# Mutating a minibinder against the glycine cleavage system H protein

The target was the glycine cleavage system H protein: MTEINQNYLYTDSNLWVEVKGNIARVGIDDYSQDEFGEIVYVDLPKLEQEYAKDDEICVIESVKTASDIYTPLSGKVVKINQQLLDNPKLINESCYDKGWLFEIEIADLDELKSLINPQDYQSYVS

The starting design was a 68-residue minibinder: SREERELNRFYRRLRGLRREDRMELIRIAYEIRQAVERGEIDEEEFQRRFEELERKLEEFRRRARAEQ

In silico complex, binder last:
């Protein structure tokens, strides 16, 4: 039973992306947080660092496993969710809202074309 | 519980360690929590295991510093 947000875009690696102008906020979806189990540690990207699409950018560590998160978009990290440093379980509790990971200033808007709209994503994760 | 709170605080102390070392500490901490939740260990045994966990953390911190 996978819950998704109809206002976001998605990736085939189960990330959600909220686009506001040239800024994208990124997190993991309900499927991923459920598959990880209890998340206890997050390694967030460095502010002001530039990344290329598909670069490693975060690490999420749960009681079961550690997983690398790859950025869905090229750009510069302009914000990180510092609450996750002390409270990584926010990802489990509120993956679409309080559990966001980072915000990136989008360097290449054409990359948005590869993201999955919520209607198609709903079919993919159902 | 107080034991669960101590273990949750322990996770915040893993910064700077090698990934493999963090995952080992996470696994051990989880095993201790499971034992508490199942009633398999009492408070005295929890403290003994938690002290061992803390000693291992300090060893891994020394390892991480030596690599810098």
């Amino acid at each position: 039973m996978t819950e998704i947000n109809q206002n976001y875009l998605y990736t085939d690696s189960n990330l959600w992306v909220e686009v506001k102008g040239n800024i994208a906020r990124v997190g993991i979806d309900d499927y991923s947080q459920d598959e990880f189990g209890e998340i206890v540690y997050v390694d967030l990207p460095k502010l002001e660092q530039e990344y290329a699409k598909d670069d490693e950018i975060c690490v999420i560590e749960s009681v079961k496993t550690a997983s690398d998160i790859y950025t869905p978009l090229s750009g510069k990290v302009v914000k990180i969710n510092q609450q996750l440093l002390d409270n990584p379980k926010l990802i489990n509790e509120s993956c679409y809202d309080k559990g966001w990971l980072f915000e990136i200033e989008i360097a290449d808007l054409d990359e948005l074309k590869s993201l999955i709209n919520p209607q198609d994503y709903q079919s993919y994760v159902s | 519980s107080r034991e669960e709170r101590e273990l949750n605080r322990f996770y915040r102390r893993l910064r700077g360690l090698r990934r493999e070392d963090r995952m080992e500490l996470i696994r051990i901490a989880y095993e201790i929590r499971q034992a508490v939740e199942r009633g398999e260990i009492d408070e005295e045994e929890f403290q003994r295991r938690f002290e061992e966990l803390e000693r291992k953390l300090e060893e891994f911190r020394r390892r991480a510093r030596a690599e810098q």

All structures and binding effects described here came from computation, not from experiment.

## Mutant 1: R27F, R33K, E59A and R61I

Binder Arg33, in helix 2, formed a salt bridge with target Glu38, while the binder's Arg27 (helix 2), Glu59 and Arg61 (helix 3) had no lasting contact with the target. Together the mutations were predicted to improve binding, and this became the best design so far. Lys33 kept the salt bridge and the other three positions stayed off the interface, so the contacts did not explain the gain, and no single mutation could be credited.

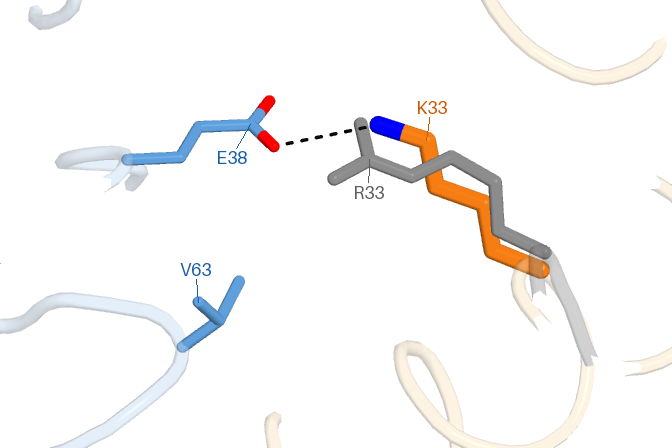
R33K near target Glu38 and Val63, with the old side chain in gray, the new one in orange and target residues in blue. Throughout, dashed lines are the polar contacts of just the one model drawn; only those that persist from model to model count as bonds in the text.

## Mutant 2: R12N

In the best design so far, Arg12 of helix 1 lay against target Asp86 and formed a salt bridge with it. With asparagine, predicted binding was essentially unchanged, and the mutation was not kept. Asn12 only grazed target Leu85 and Asp86, which suggested that the salt bridge was worth little.

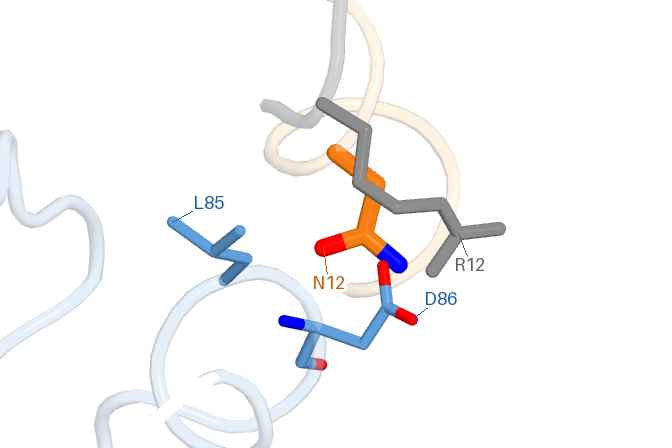
R12N beside target Leu85 and Asp86.

## Mutant 3: Y30S

Binder Tyr30, in helix 2, rested on Val63 in a target loop. Serine was computed to be about neutral, and tyrosine stayed. The much smaller Ser30 still reached Val63, so this contact apparently did not require a ring.

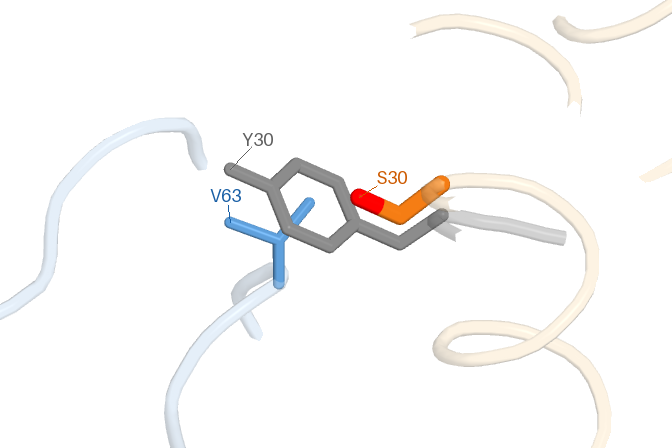
Y30S with target Val63.

## Mutant 4: G16L

Gly16 sat in the loop between binder helices 1 and 2, just brushing target Tyr41. Leucine was predicted to impair binding severely and was discarded. The mutant could not be placed reliably on the target. Glycine permits backbone angles that other residues strain to adopt, and this loop may have depended on that freedom.

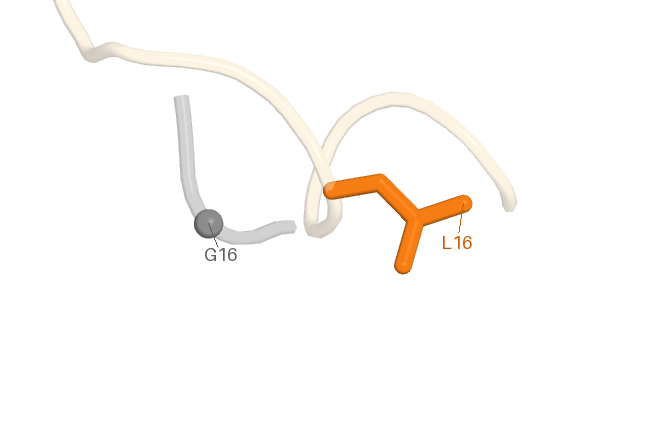
G16L, with no target residue near enough to be shown.

## Mutant 5: I26M

Binder Ile26, in helix 2, made a hydrophobic contact with Val40 on a target strand. Predicted binding was far weaker with methionine, so isoleucine remained. No trustworthy binding mode emerged. Methionine is also hydrophobic, but longer and more flexible, which hinted that the site was sensitive to shape.

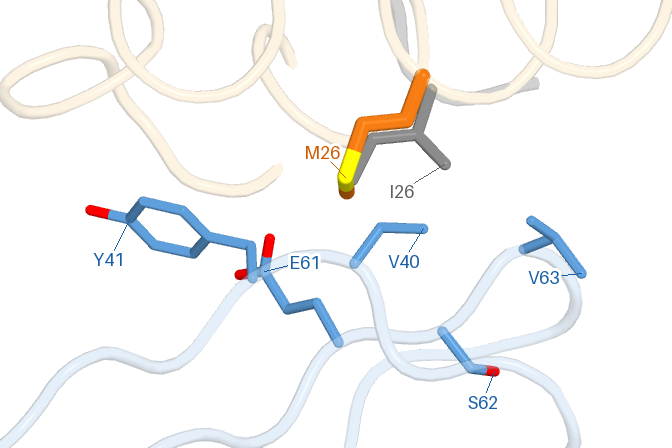
I26M among target Val40, Tyr41, Glu61, Ser62 and Val63.

## Mutant 6: R5E

Arg5, early in binder helix 1, had no persistent contact with the target. Reversing its charge was predicted to stabilize the complex, and the mutant became the best design so far. Glu5 made no lasting contact either, so any explanation had to be indirect. A negative charge near the N-terminus suits the helix dipole and might also have eased repulsion within this arginine-rich helix.

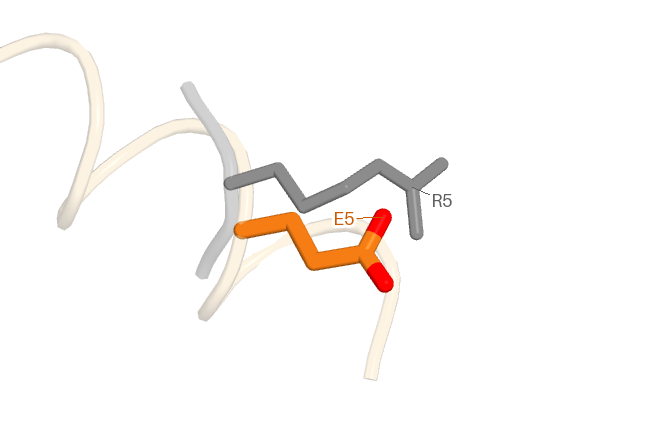
R5E, too far from the target for any of its residues to be drawn.

## Mutant 7: R22Q

Binder Arg22, in helix 2, lay against target Tyr41 and Glu61 and formed a salt bridge with the latter. Glutamine was computed to be highly unfavorable and was dropped. The complex had no well-defined arrangement. Glutamine can make hydrogen bonds, but it probably lacked the reach and charge to both cover the aromatic ring and pair with the carboxylate.

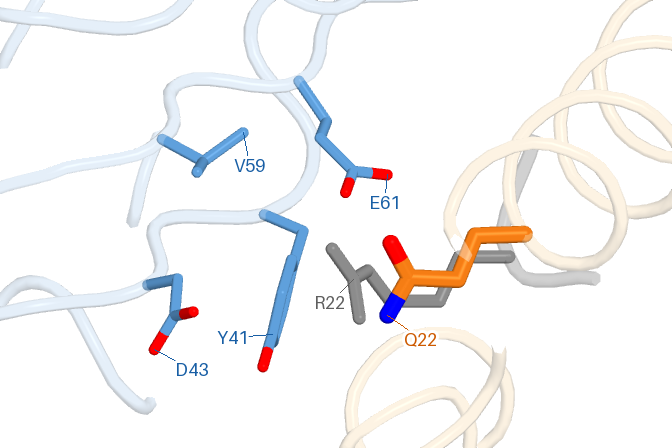
R22Q with target Tyr41, Asp43, Val59 and Glu61.

## Mutant 8: R12Q, R19K, R22Y and I26E

On the binder, Arg12 paired with target Asp86, and Arg19 of helix 2 touched target Ala66 and paired with Asp68. Arg22 engaged target Tyr41 and Glu61, and Ile26 covered Val40. The combination was predicted to bind much more weakly and was set aside. Its position on the target was uncertain. Losing the charge at 22 and putting a carboxylate against a valine were both plausible causes, but could not be separated from the other changes.

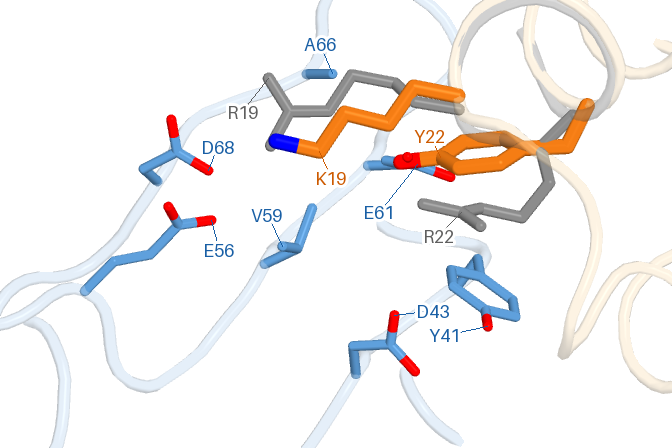
R22Y and R19K overlaid on the earlier design's pose, near target Tyr41, Asp43, Glu56, Val59, Glu61, Ala66 and Asp68.

## Mutant 9: G16I

This mutant changed the binder's loop glycine, which lightly touched target Tyr41, to isoleucine. It was predicted to destabilize the complex greatly, and Gly16 was retained. As with leucine, no dependable model of the complex resulted. Both results fitted a turn with little tolerance for bulk, although small replacements went untested.

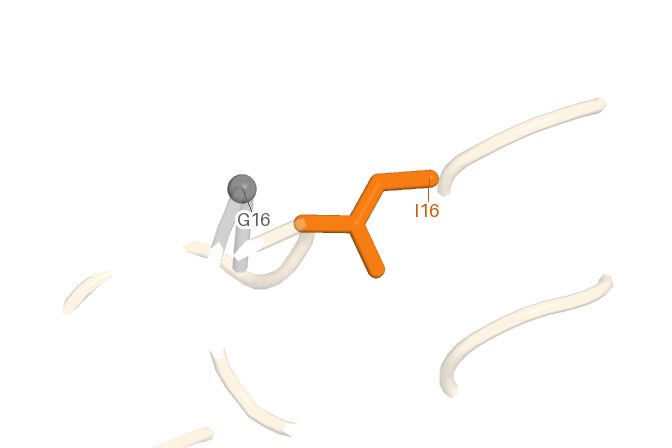
G16I, with no target residue within drawing range.

## Mutant 10: R15Y

Arg15, in the same binder loop, lay along target Tyr41, hydrogen-bonded to the backbone of Val42 and formed a salt bridge with Asp43. Tyrosine made predicted binding far weaker and was not adopted. Tyr15 kept only a glancing contact with Tyr41. A neutral ring presumably could not replace a guanidinium group that served backbone and carboxylate at once.

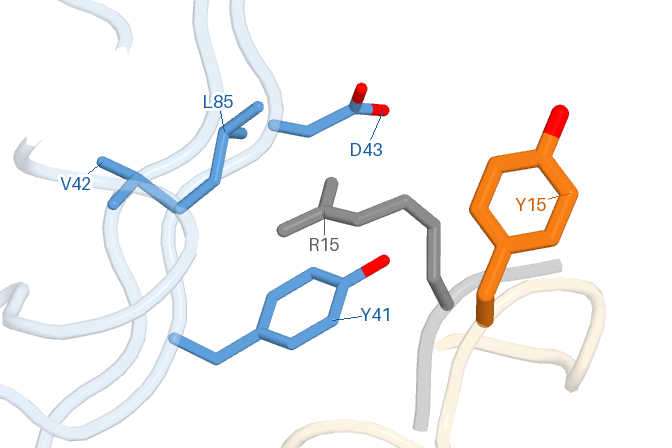
R15Y facing target Tyr41, Val42, Asp43 and Leu85.

## Mutant 11: Y11V, R15Q, R22E and I26T

Binder Tyr11, in helix 1, shared target Val40 with Ile26. Binder Arg15 engaged target Tyr41, Val42 and Asp43, and Arg22 engaged Tyr41 and Glu61. This set was predicted to impair binding drastically, leaving the best design so far unchanged. No convincing docked structure was found. Both side chains on Val40 had shrunk, Arg15 was gone, and an acid now stood where a base had met Glu61; any of these might have contributed.

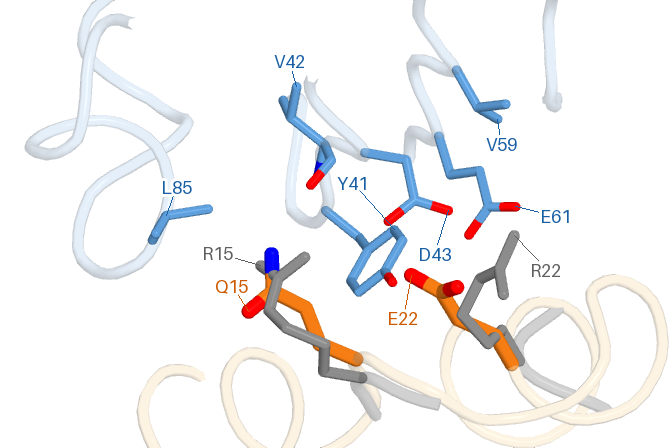
R22E and R15Q superimposed on the earlier design's pose, with target Tyr41, Val42, Asp43, Val59, Glu61 and Leu85.

## Mutant 12: R19L

Binder Arg19 touched target Ala66 and formed a salt bridge with Asp68. The leucine mutant was predicted to bind far more weakly and was rejected. Leu19 leaned on target Glu61 instead, and the effects spread: binder Arg15 lost its bonds to Val42 and Asp43, and Arg22 no longer packed against Glu61. Arg19 therefore seemed to help hold the binder in register on this acidic surface.

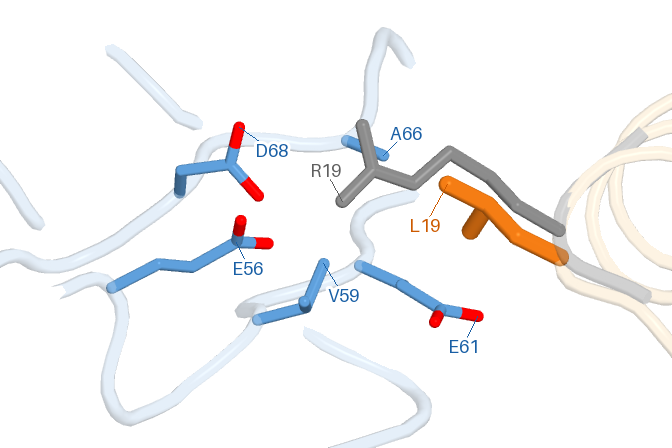
R19L near target Glu56, Val59, Glu61, Ala66 and Asp68.

## Mutant 13: L14I, M23F, F27H and K33S

Binder Leu14, in helix 1, rested on target Tyr41, and Met23, in helix 2, nestled against target Glu61, Thr65 and Ala66. Binder Phe27 had no lasting contact, and Lys33 paired with target Glu38. The four mutations were computed to be strongly unfavorable, and none was carried forward. The binding mode was unresolved. A rigid ring may have fitted poorly where methionine had been, but altered branching at 14 or the missing charge at 33 could also have mattered.

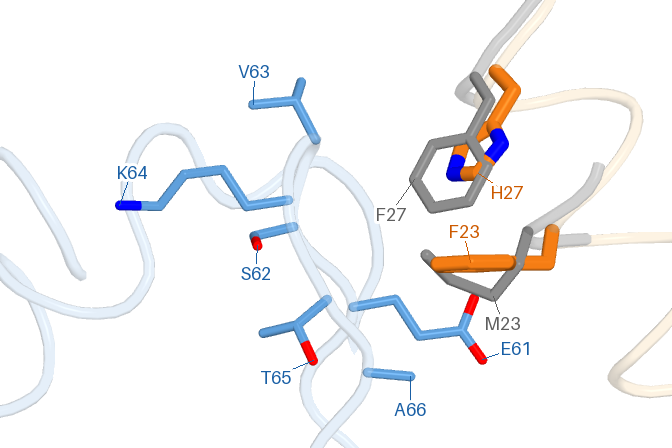
M23F and F27H alongside target Glu61, Ser62, Val63, Lys64, Thr65 and Ala66.

## Mutant 14: K33M

Binder Lys33 formed the salt bridge with Glu38 in a target loop. With methionine, predicted binding was weaker, and lysine stayed. Met33 made no lasting contact, and a new one between binder Ile26 and target Val63 did not compensate. Since methionine is similar in size to lysine, the charge was probably what counted.

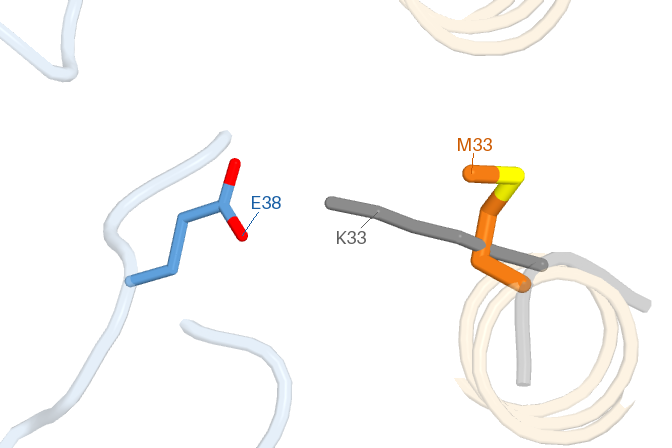
K33M opposite target Glu38.

## Mutant 15: I26V

Here binder Ile26, which sat on target Val40, was shortened by one carbon. The change was predicted to destabilize the complex severely and was not kept. The mutant had no reliable placement on the target. With both the longer methionine and the shorter valine faring badly, the site appeared to need isoleucine's particular size and shape.

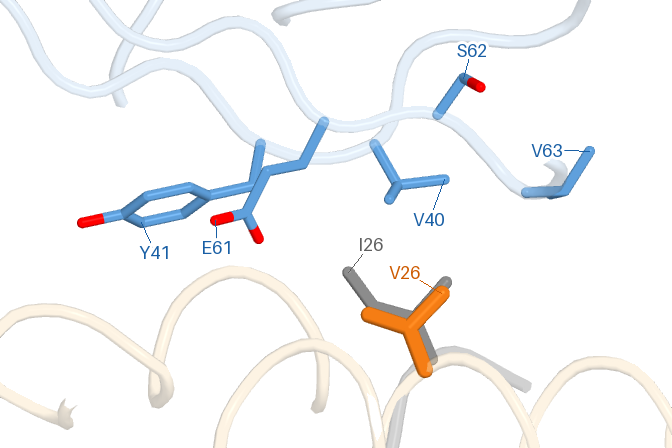
I26V surrounded by target Val40, Tyr41, Glu61, Ser62 and Val63.

## Mutant 16: R22P

Proline replaced binder Arg22, which lay on target Tyr41 and paired with Glu61. It was predicted to impair binding greatly, so arginine remained. The model did not settle on a bound structure. Like glutamine, proline removed the long, charged side chain, and it may additionally have distorted helix 2.

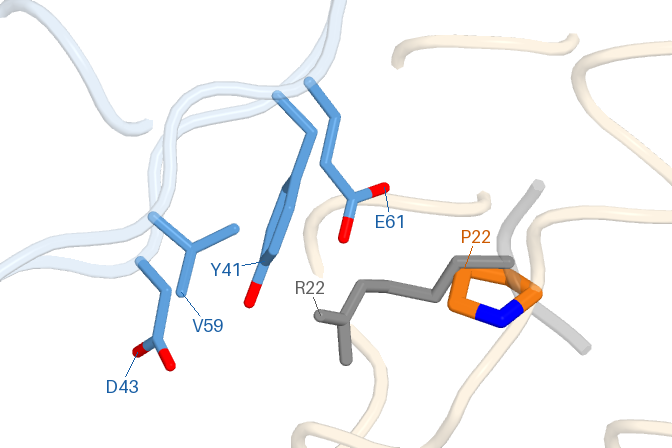
R22P near target Tyr41, Asp43, Val59 and Glu61.

## Mutant 17: Y11N, R15K, R22K and Y30W

The binder's Tyr11 and Tyr30 touched target Val40 and Val63, respectively. Its Arg15 and Arg22 both lay on target Tyr41, forming salt bridges with Asp43 and Glu61. Predicted binding was much weaker, and the mutant was abandoned. No credible pose was obtained even though both positive charges were preserved. Lysine lacks arginine's flat, multiply hydrogen-bonding head, but the two tyrosine replacements could equally have been responsible.

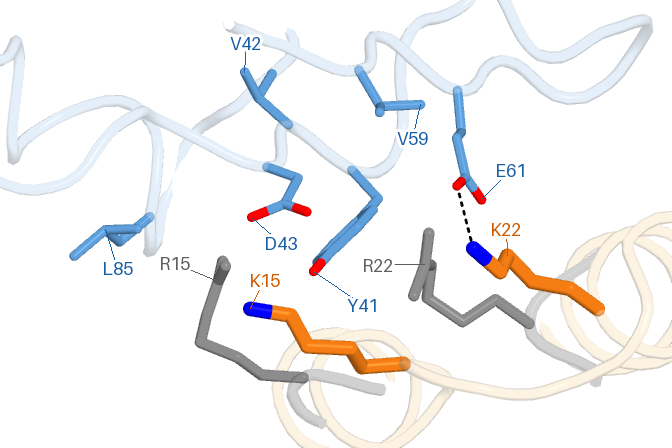
R22K and R15K with target Tyr41, Val42, Asp43, Val59, Glu61 and Leu85.

## Mutant 18: R12L

Binder Arg12, the salt-bridge partner of target Asp86, was changed to leucine. This was predicted to leave binding about the same and was not carried forward. Leu12 still touched Asp86, and binder Arg15 gained a hydrogen bond to target Tyr41. As with asparagine, the charge at 12 appeared dispensable.

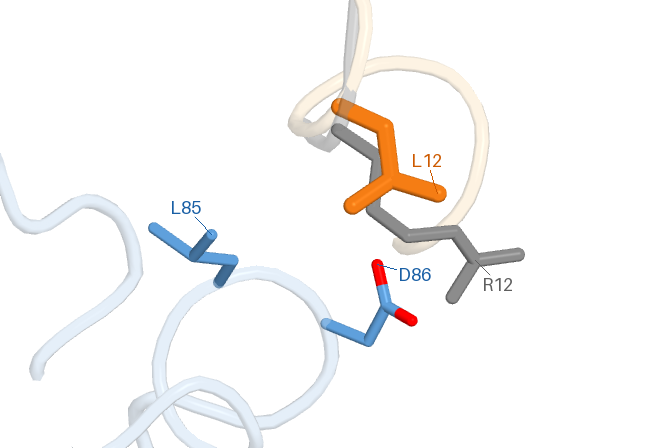
R12L next to target Leu85 and Asp86.

## Mutant 19: Y30H

Histidine replaced binder Tyr30, which lay against target Val63. The mutant was predicted to bind more tightly and became the best design so far. His30 kept the Val63 contact, while binder Arg15 gained a hydrogen bond to target Tyr41 and Arg12 lost its salt bridge with Asp86. Similar shifts had accompanied the neutral R12L, so the contacts did not clearly account for the gain.

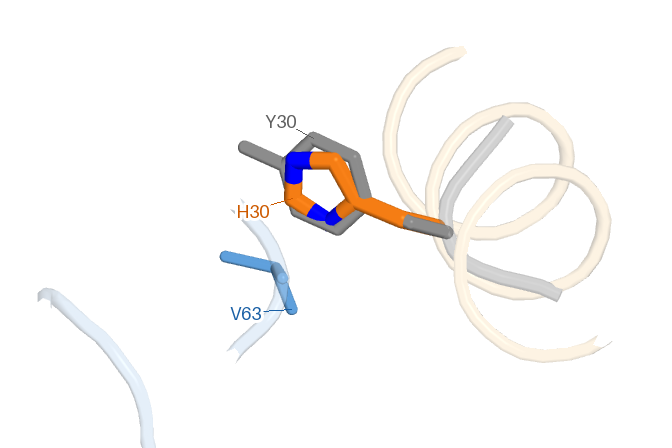
Y30H against target Val63.

## The final design

The best design overall was mutant 19: SREEEELNRFYRRLRGLRREDRMELIFIAHEIKQAVERGEIDEEEFQRRFEELERKLEAFIRRARAEQ

It carried R5E, R27F, Y30H, R33K, E59A and R61I. Its predicted binding was far stronger than that of the starting design, and its interface was modelled with confidence.

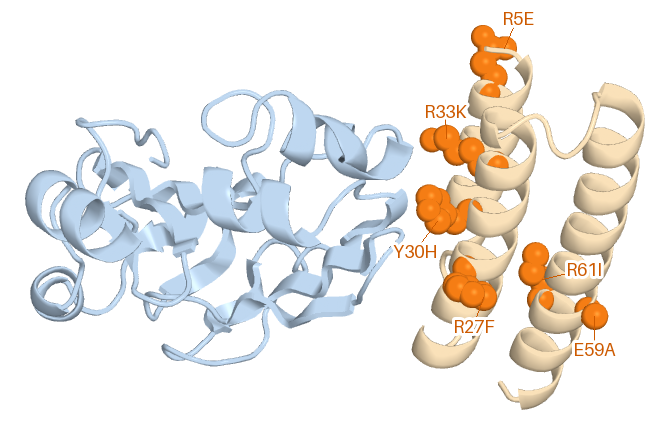
The final complex, with the target in pale blue, the binder in pale orange and side chains that differ from the start as orange spheres.

## What the target wants from a binder

The predictions favored arginines at binder positions 15, 19 and 22, facing the target's acidic strands. In the final model, Arg15 engaged Tyr41, Asp43 and the Val42 backbone, Arg19 paired with Glu61 and Asp68, and Arg22 lay on Tyr41 while pairing with Asp43 and Glu61. A positive charge at binder position 33, lysine or arginine, suited target Glu38.

They also favored closely fitted hydrophobic contacts, above all binder Ile26 on target Val40. Binder Tyr11 on Val40, Leu14 on Tyr41 and Met23 against Glu61, Thr65 and Ala66 completed the packing, though these three were only ever mutated alongside others. Binder positions 12 and 30 were more forgiving, with histidine the best residue tried against target Val63, and Glu5 was favored without touching the target.

The changes to avoid, according to the predictions, were neutralizing the three central arginines or Lys33, lengthening or shortening Ile26, and putting a bulky residue in place of Gly16.